# Redesigning a nanobody against a phosphate-binding protein

The surface this nanobody covers is made of a strand near the target's C-terminus and the loops around it, including the N-terminal stretch. The strand is rich in leucine and isoleucine, while the loops mix small, polar and nonpolar residues. The target is a phosphate ABC transporter substrate-binding protein from Pseudomonadota, possibly a single domain of it.

Target sequence: MATIASAGSIAVITGADGKGVGVSKDEIANIYLGNSSTYGNDITANPVDHSTGSATRKKFLKAVIGKSEQDFARHWSTRRFSGRGNPPKQLSGDSAVKRWVAENPDAIGYIDGKSMDKTVKLLLIIP

Starting nanobody: QVQLQESGGGLVQAGGSLRLSCAASGRTSSDITIGWFRQAPGKEREFVATINWSDGSTYYTDSVKGRFTISRDNAKNTVYLQMNSLKPDDTAVYYCAAISGLYTGELLEFLAQYWGQGTQVTVSS

Structure prediction before any mutation:
């Protein structure tokens, strides 16, 4: 293992050759809430999520978006009913998220900071 | 985007002091962590110190603890590295680096998102 970020952190990531270099917490929140499809004004962001119930997902939603899983589901239920998009695709575990963002140029995801490695590019670290 | 510019390097005798500056521009939020790395000739770049911009918490590599102090000036968007009791082994190019987000601990080189151009510090015997 090349390195370890601090315990309990969340790393927001993209593929190693992604164009973004860093983003704010508010930009990430807007992408996951469907309020924006880009960061840095021009860089396309297709978010991926973790499975409902995962500890990593609960931490991310609380720390970045300020919502419980229930509130996040309610937000997206309202948006889907209004024809305003679909919630982010869910993947099972950090390895799946890393593989997905490495293979999908416009994807962003999040992982436990301990899972961070050189196969992906960091966009934001959240304690 | 964040742009980093170091200054303050130079030649100093062993036992002396220098203060490096890292001016950060383009920053729109306080959610940033800034640190210093150094690279001696023929060696890999190594971590020196970090500061979390929001709460000012700091972290240092063991070889500089007690001698180096990292600090910030919010009004100037500038981070300082005060280097005291300098040794010839501190001779290196010093790089300012940053990561988006608030982080306490050793900043790992591959996580750094923004880099300055470096400033030379030479400590003579």
């Amino acid at each position: 293992m090349a390195t370890i970020a601090s315990a309990g952190s969340i790393a927001v990531i993209t593929g190693a050759d992604g164009k973004g270099v860093g983003v704010s917490k508010d930009e990430i929140a807007n992408i996951y809430l469907g309020n924006s499809s880009t960061y840095g004004n021009d860089i396309t962001a297709n978010p991926v999520d973790h499975s409902t119930g995962s500890a990593t997902r609960k931490k991310f939603l609380k720390a970045v978006i300020g919502k419980s899983e229930q509130d996040f589901a309610r937000h997206w239920s309202t948006r889907r009913f209004s024809g305003r998009g679909n919630p982010p695709k869910q993947l099972s575990g950090d390895s799946a998220v890393k593989r997905w963002v490495a293979e999908n140029p416009d994807a962003i995801g999040y992982i436990d900071g301990k899972s961070m490695d050189k196969t992906v590019k960091l966009l934001l670290i959240i304690p | 985007q964040v742009q980093l510019q170091e200054s303050g390097g130079g030649l100093v005798q062993a036992g002396g002091s220098l203060r490096l500056s890292c001016a950060a521009s383009g920053r729109t939020s306080s959610d940033i962590t800034i640190g210093w790395f150094r690279q001696a000739p023929g060696k890999e770049r190594e971590f020196v110190a970090t500061i979390n911009w929001s709460d000012g918490s700091t972290y240092y590599t063991d070889s500089v603890k007690g001698r180096f102090t990292i600090s910030r000036d919010n009004a100037k968007n500038t981070v300082y590295l005060q280097m005291n009791s300098l040794k010839p082994d501190d001779t290196a190019v010093y790089y300012c680096a940053a990561i988006s987000g608030l982080y306490t601990g050793e900043l790992l080189e591959f996580l750094a998102q923004y880099w300055g151009q470096g400033t030379q510090v030479t400590v003579s015997s």

All structures and outcomes here reflect how a computer model sees the interface, and none comes from an experiment. Residues are numbered sequentially along each chain, without an antibody numbering scheme. Each variant is built on the current lead and compared with it. The first lead is the starting nanobody, which the model cannot place reliably on the target.

## 1. Leu108→Ser

Leu108→Ser, in the binder's CDR3 loop, reduces predicted binding. A branched hydrocarbon side chain gives way to a small hydroxyl-bearing one, which offers less surface to bury. Neither version settles into a dependable position on the target, so no particular contact explains the decline. The starting nanobody remains the current lead.

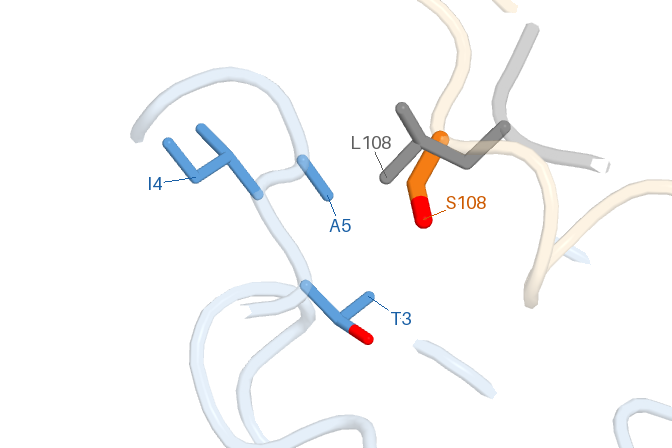
Leu108→Ser is shown beside target Thr3, Ile4 and Ala5, with the old side chain gray, the new one orange and the target's residues blue. Throughout, dashed lines are the polar contacts of just the one model drawn; the text counts only contacts that most of the models share.

## 2. Ser100→Ile/Leu102→Val

With Ser100→Ile/Leu102→Val, the modelled interaction gets weaker. Both CDR3 positions now hold β-branched, nonpolar residues, and position 100 loses its hydroxyl. The binder's placement is uncertain before and after, and the two effects cannot be separated. Neither change is kept.

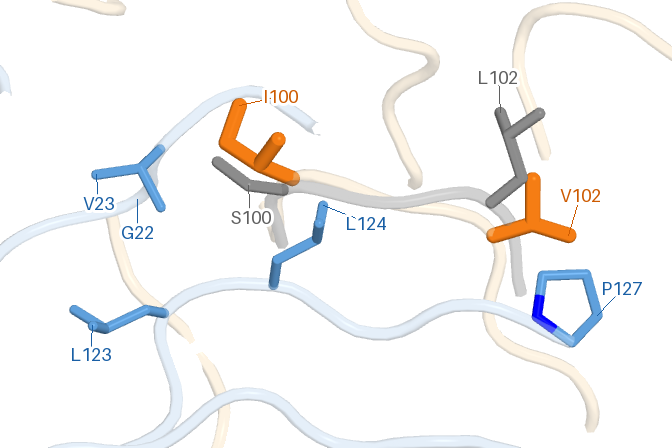
Ser100→Ile/Leu102→Val is shown with target Gly22, Val23, Leu123, Leu124 and Pro127.

## 3. Leu102→Val/Phe110→Ile

Predicted binding is reduced by Leu102→Val/Phe110→Ile. The pair shortens one CDR3 side chain and removes the aromatic ring from another, while keeping both hydrophobic. There is still no trustworthy binding geometry from which to read a cause, and the lead stays as it is.

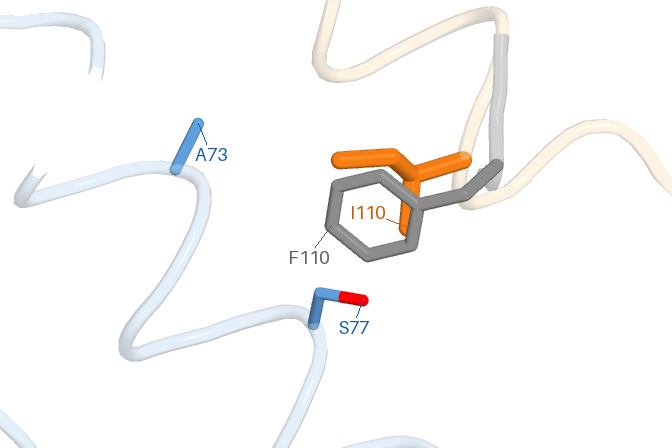
Phe110→Ile is shown near target Ala73 and Ser77, with the old binder laid onto the new pose.

## 4. Leu108→Thr

Leu108→Thr weakens the modelled interaction. Threonine has a methyl group that serine lacks, but it is still smaller and more polar than leucine. The two results suggest that a small hydroxyl-bearing residue suits this CDR3 position poorly, although the binder's location remains too uncertain to say why. Leu108 stays.

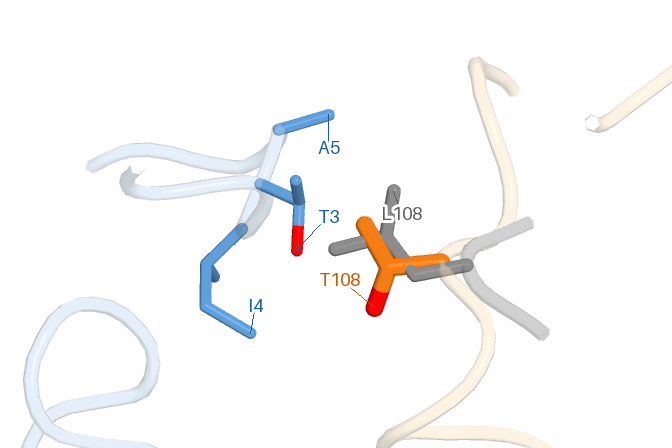
Leu108→Thr is shown with target Thr3, Ile4 and Ala5.

## 5. Leu102→Gly

Leu102→Gly lowers predicted binding. Glycine removes the side chain and gives the CDR3 backbone more freedom, which generally makes a loop costlier to order. Either effect could matter, but the model offers no reliable contacts to test them against. The change is dropped.

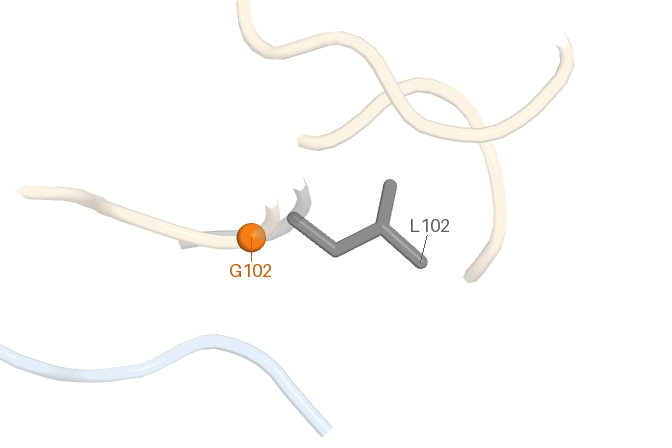
Leu102→Gly is shown with the old binder laid onto the new pose and no target residue close enough to draw.

## 6. Ile99→Phe/Gly101→Phe

The modelled interaction gets weaker with Ile99→Phe/Gly101→Phe. Two large rings enter the early part of CDR3, one where there was no side chain at all. The added hydrophobic bulk does not give the binder a definite site, and the starting nanobody is still the current lead.

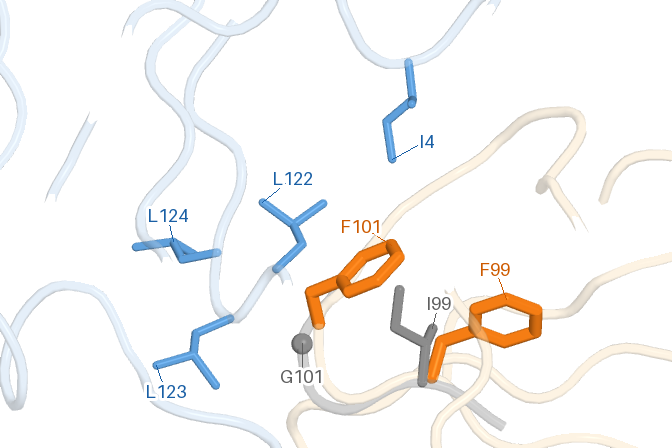
Ile99→Phe/Gly101→Phe is shown with target Ile4, Leu122, Leu123 and Leu124, with the old binder laid onto the new pose.

## 7. Phe110→Tyr/Leu111→Ile

Phe110→Tyr/Leu111→Ile improves predicted binding, and the previously unplaced binder now takes a well-defined position. Its Tyr110 lies against target Asp117 and Lys118, while its Ile111 meets target Ile4 and Leu122.

The chemistry looks well matched. Tyrosine keeps the ring and adds a hydroxyl suited to a charged loop, and isoleucine sits among other aliphatic side chains. Because the changes arrive together, neither can take the credit alone. This variant becomes the current lead.

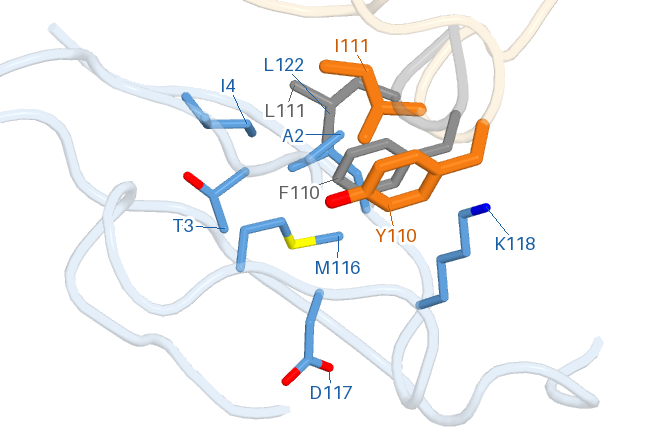
Phe110→Tyr/Leu111→Ile is shown with target Ala2, Thr3, Ile4, Met116, Asp117, Lys118 and Leu122.

## 8. Ser100→Asn/Leu108→Met

Ser100→Asn/Leu108→Met reduces predicted binding. In the lead, binder Ser100 rests against target Gly22 and forms a main-chain hydrogen bond with target Ile125, while binder Leu108 covers target Ala2, Thr3 and Ile4. The variant can no longer be placed with confidence. Asparagine may be too large so near the strand, or flexible methionine may sit less firmly on the N-terminal stretch. Both are discarded.

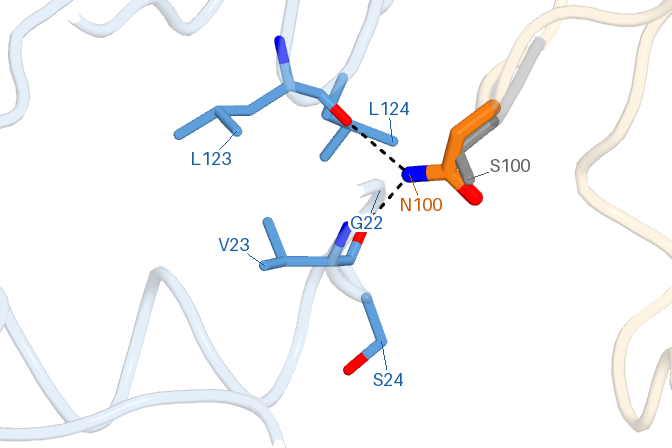
Ser100→Asn is shown with target Gly22, Val23, Ser24, Leu123 and Leu124.

## 9. Ile99→Leu/Ser100→Leu

Predicted binding falls sharply with Ile99→Leu/Ser100→Leu. The lead's Ile99 contacts target Leu122 and Ile125, right beside the backbone bond from Ser100 to the strand. After the changes, the model loses its clear view of the complex. Leucine at 100 plausibly crowds a close approach between the chains, though the altered branching at 99 could also contribute. The lead is retained.

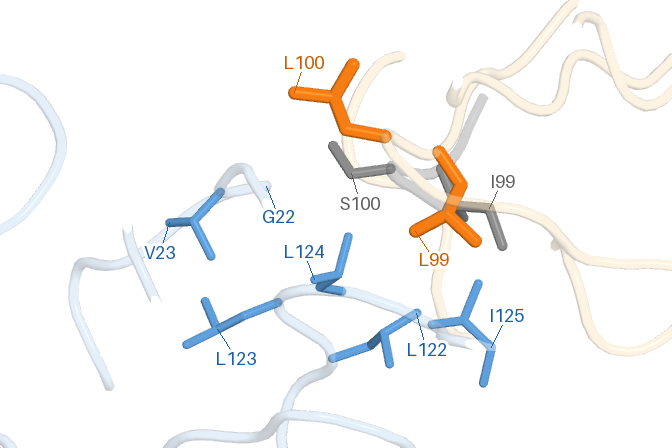
Ile99→Leu/Ser100→Leu is shown on the earlier design's pose, with target Gly22, Val23 and Leu122 through Ile125.

## 10. Arg27→Tyr/Gln113→Ile

Arg27→Tyr/Gln113→Ile makes the modelled interaction much weaker. In the lead, Arg27 of CDR1 only grazes target Gly22, whereas Gln113 of CDR3 hydrogen-bonds to the backbone of target Leu122 and Leu123. The variant has no dependable placement.

Isoleucine cannot supply the bonds of a glutamine amide, making position 113 the likelier cause, although it is not tested alone. Even a strand of leucines has polar backbone groups that need partners. Neither change carries forward.

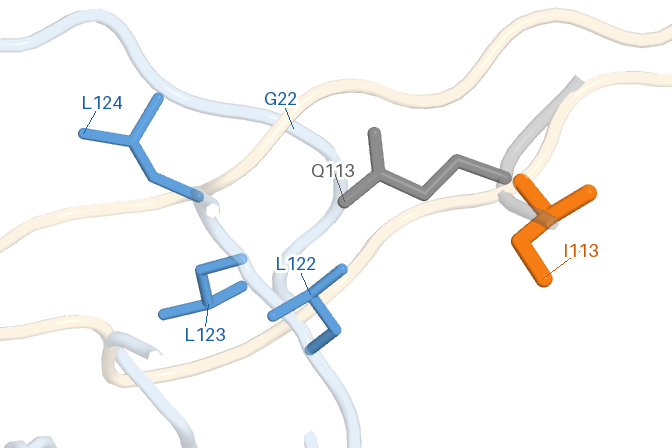
Gln113→Ile is shown on the earlier design's pose, with target Gly22, Leu122, Leu123 and Leu124.

## 11. Ser100→Asp/Ile111→Leu

Ser100→Asp/Ile111→Leu greatly reduces predicted binding and leaves the binder's position unresolved. The changes disturb Ser100, next to target Gly22 and Ile125, and Ile111, against target Ile4 and Leu122. A carboxylate may be costly to bury beside the strand, and restoring the original leucine may spoil the hydrophobic fit. Their shares are unknown, so Ser100 and Ile111 both stay without either being singled out.

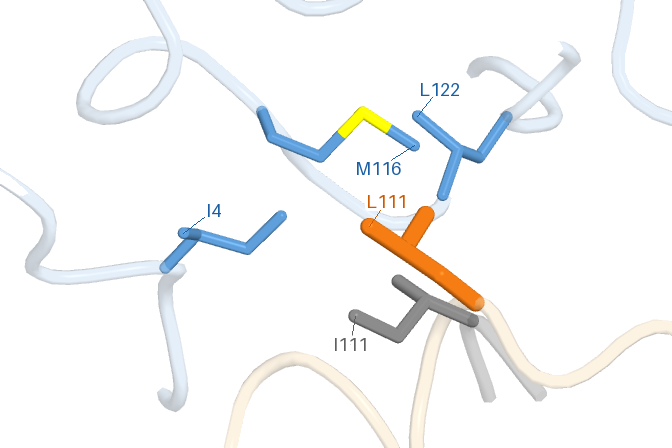
Ile111→Leu is shown on the earlier design's pose, with target Ile4, Met116 and Leu122.

## 12. Leu108→Pro

With Leu108→Pro, the modelled interaction gets much stronger. Proline lies against the same target residues as leucine did, Ala2, Thr3 and Ile4, so new partners do not explain the gain.

Its ring restricts the backbone while preserving a compact nonpolar face, and may hold CDR3 in a shape that fits the target. That reading is consistent with serine, threonine and methionine, none of which offers this restraint. The proline variant is now the current lead.

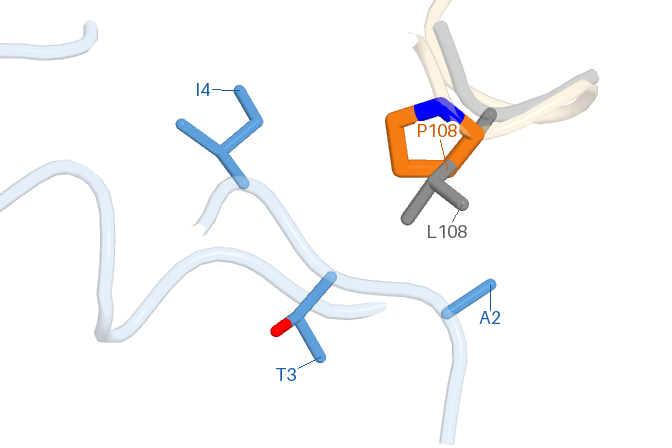
Leu108→Pro is shown with target Ala2, Thr3 and Ile4.

## 13. Glu106→Ala

Predicted binding is essentially unchanged by Glu106→Ala. Neither residue makes a persistent contact with the target, so this CDR3 position appears to need neither the charge nor the length of glutamate. With nothing gained, the lead keeps Glu106.

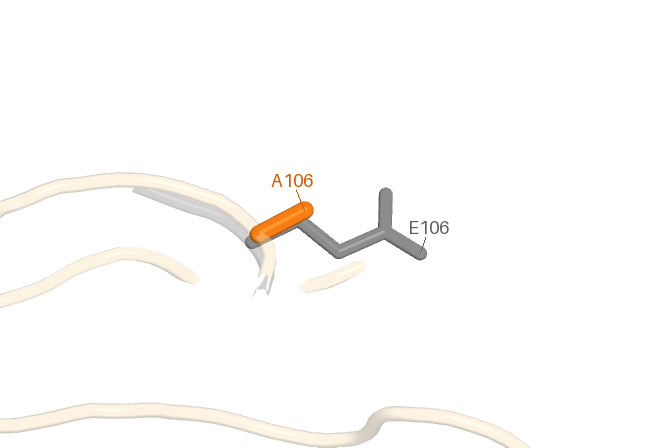
Glu106→Ala is shown with no target residue near enough to draw.

## 14. Gly101→Leu/Leu102→Phe

Gly101→Leu/Leu102→Phe brings a large drop in predicted binding. The lead's Gly101 brushes target Leu124 and Ile125, while its Leu102 makes a main-chain hydrogen bond with Ile125 and leans on Pro127. With both residues enlarged, the model cannot seat the binder reliably.

Binder positions 100 and 102 both bond to the strand through their backbones, so extra bulk in this stretch could push the chains apart. The pair is not kept.

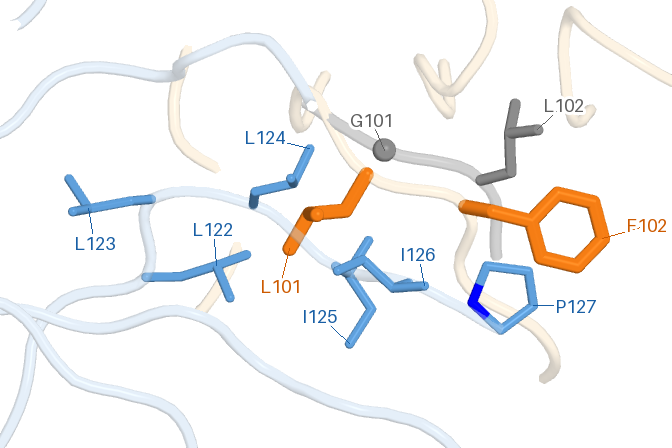
Gly101→Leu/Leu102→Phe is shown on the earlier design's pose, with target Leu122 through Pro127.

## 15. Gly101→Ser

Gly101→Ser alone weakens the modelled interaction severely. Glycine's light contact with target Leu124 and Ile125 gives way to an uncertain placement of the whole binder. Since even serine is poorly tolerated, the position may have no room for a side chain, or may need backbone angles that favor glycine. Either reading fits the earlier phenylalanine and leucine variants. Gly101 remains.

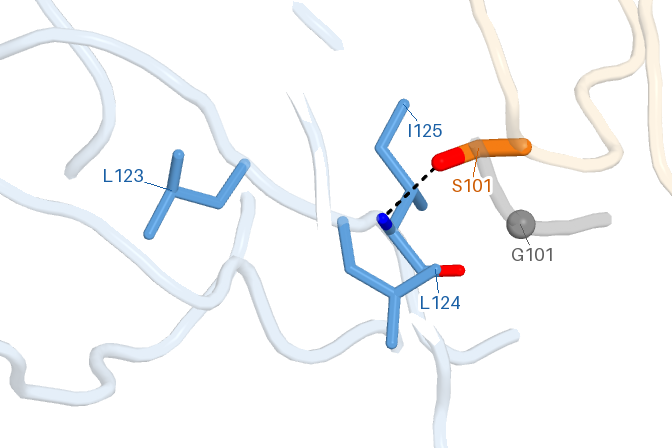
Gly101→Ser is shown with target Leu123, Leu124 and Ile125.

## 16. Tyr114→Leu

Tyr114→Leu reduces predicted binding. At the end of CDR3, tyrosine hydrogen-bonds to the backbone of target Gly22. Leucine contacts the neighboring target Val21 but has no polar group to make that bond. The hydrophobic contact apparently does not compensate for losing the hydroxyl and ring, and Tyr114 is retained.

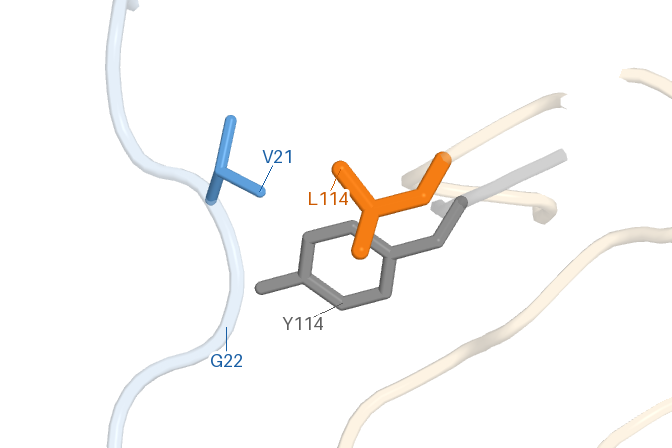
Tyr114→Leu is shown with target Val21 and Gly22.

## 17. Thr33→Ile/Thr104→His

Predicted binding is improved by Thr33→Ile/Thr104→His. Neither threonine has a consistent target contact. Now Ile33 in CDR1 just reaches target Ile125, and His104 in CDR3 rests against target Pro127, where a flat ring is a natural partner.

Other contacts shift too. Binder Ser100 gains a hydrogen bond to the backbone of target Val23, and binder Tyr103 gains one to that of target Ser6, while binder Ile99 loses contact with target Leu122 and Ile125. The benefit may therefore come partly from a resettled loop, and it cannot be assigned to one change. Both enter the current lead.

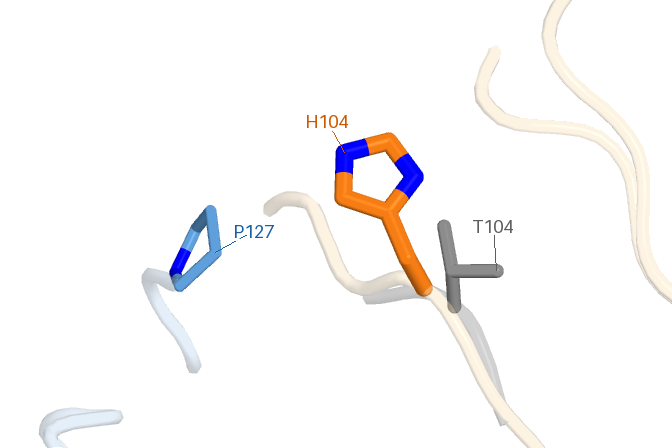
Thr104→His is shown with target Pro127.

## 18. Ser100→Gly

The modelled interaction gets weaker with Ser100→Gly. Glycine preserves the main-chain bond to target Ile125, but loses serine's hydrogen bond to the Val23 backbone and its contacts with Gly22 and Leu124. Binder Asp31 newly touches target Ser24 and bonds to the Lys25 backbone, without making up the difference.

Together with the larger replacements, which all came with other changes, this suggests that position 100 suits a small side chain able to hydrogen-bond. Ser100 stays.

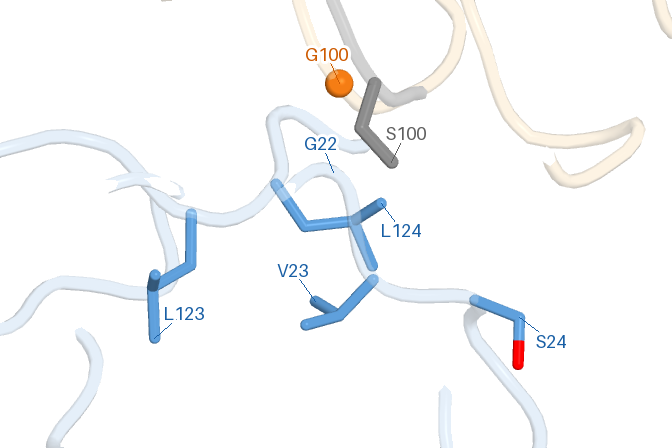
Ser100→Gly is shown with target Gly22, Val23, Ser24, Leu123 and Leu124.

## The resulting design

The best design is variant 17, carrying Thr33→Ile/Thr104→His/Leu108→Pro/Phe110→Tyr/Leu111→Ile. Its predicted binding is far stronger than that of the start, and the model is confident in its interface.

Final nanobody: QVQLQESGGGLVQAGGSLRLSCAASGRTSSDIIIGWFRQAPGKEREFVATINWSDGSTYYTDSVKGRFTISRDNAKNTVYLQMNSLKPDDTAVYYCAAISGLYHGELPEYIAQYWGQGTQVTVSS

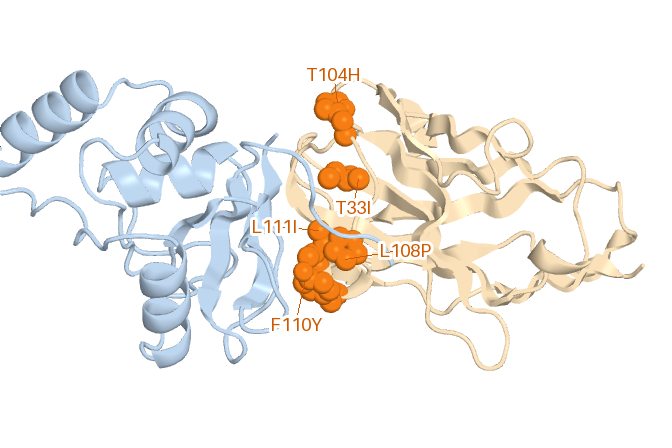
The whole final complex is shown with the target pale blue, the binder pale orange and the side chains that differ from the start as orange spheres.

## What this target wants from a binder

The predictions favor a CDR3 that runs closely along the target's C-terminal strand and satisfies its backbone. Binder Ser100 and Leu102 make main-chain bonds with target Ile125, with glycine preferred between them, and Leu102 and His104 cover target Pro127. Polar side chains supply further anchors to the target's backbone: Ser100 to Val23, Gln113 to Leu122 and Leu123, and Tyr114 to Gly22, which framework Gln1 also engages.

Around target Ile4, the model favors nonpolar surface, supplied by binder Tyr103, Leu107, Pro108 and Ile111. Proline at 108 has the clearest individual support, and Ile111 also reaches target Met116 and Leu122. Tyrosines suit the edges of this patch by combining a ring with a hydroxyl. Tyr103 bonds to the backbone of target Ala5 and Ser6, while Tyr110 bonds to that of Met116 and lies along Asp117 and Lys118. Tyr103 and Leu107 are never varied, so their roles rest on contacts alone.

The predictions argue against adding a side chain at binder position 101, removing the one at 100, placing small polar residues at 108, or trading Tyr114 for leucine. Paired changes also caution against bulk or charge at 100 and a purely hydrophobic residue at 113. Position 106, by contrast, accepts alanine with little predicted effect.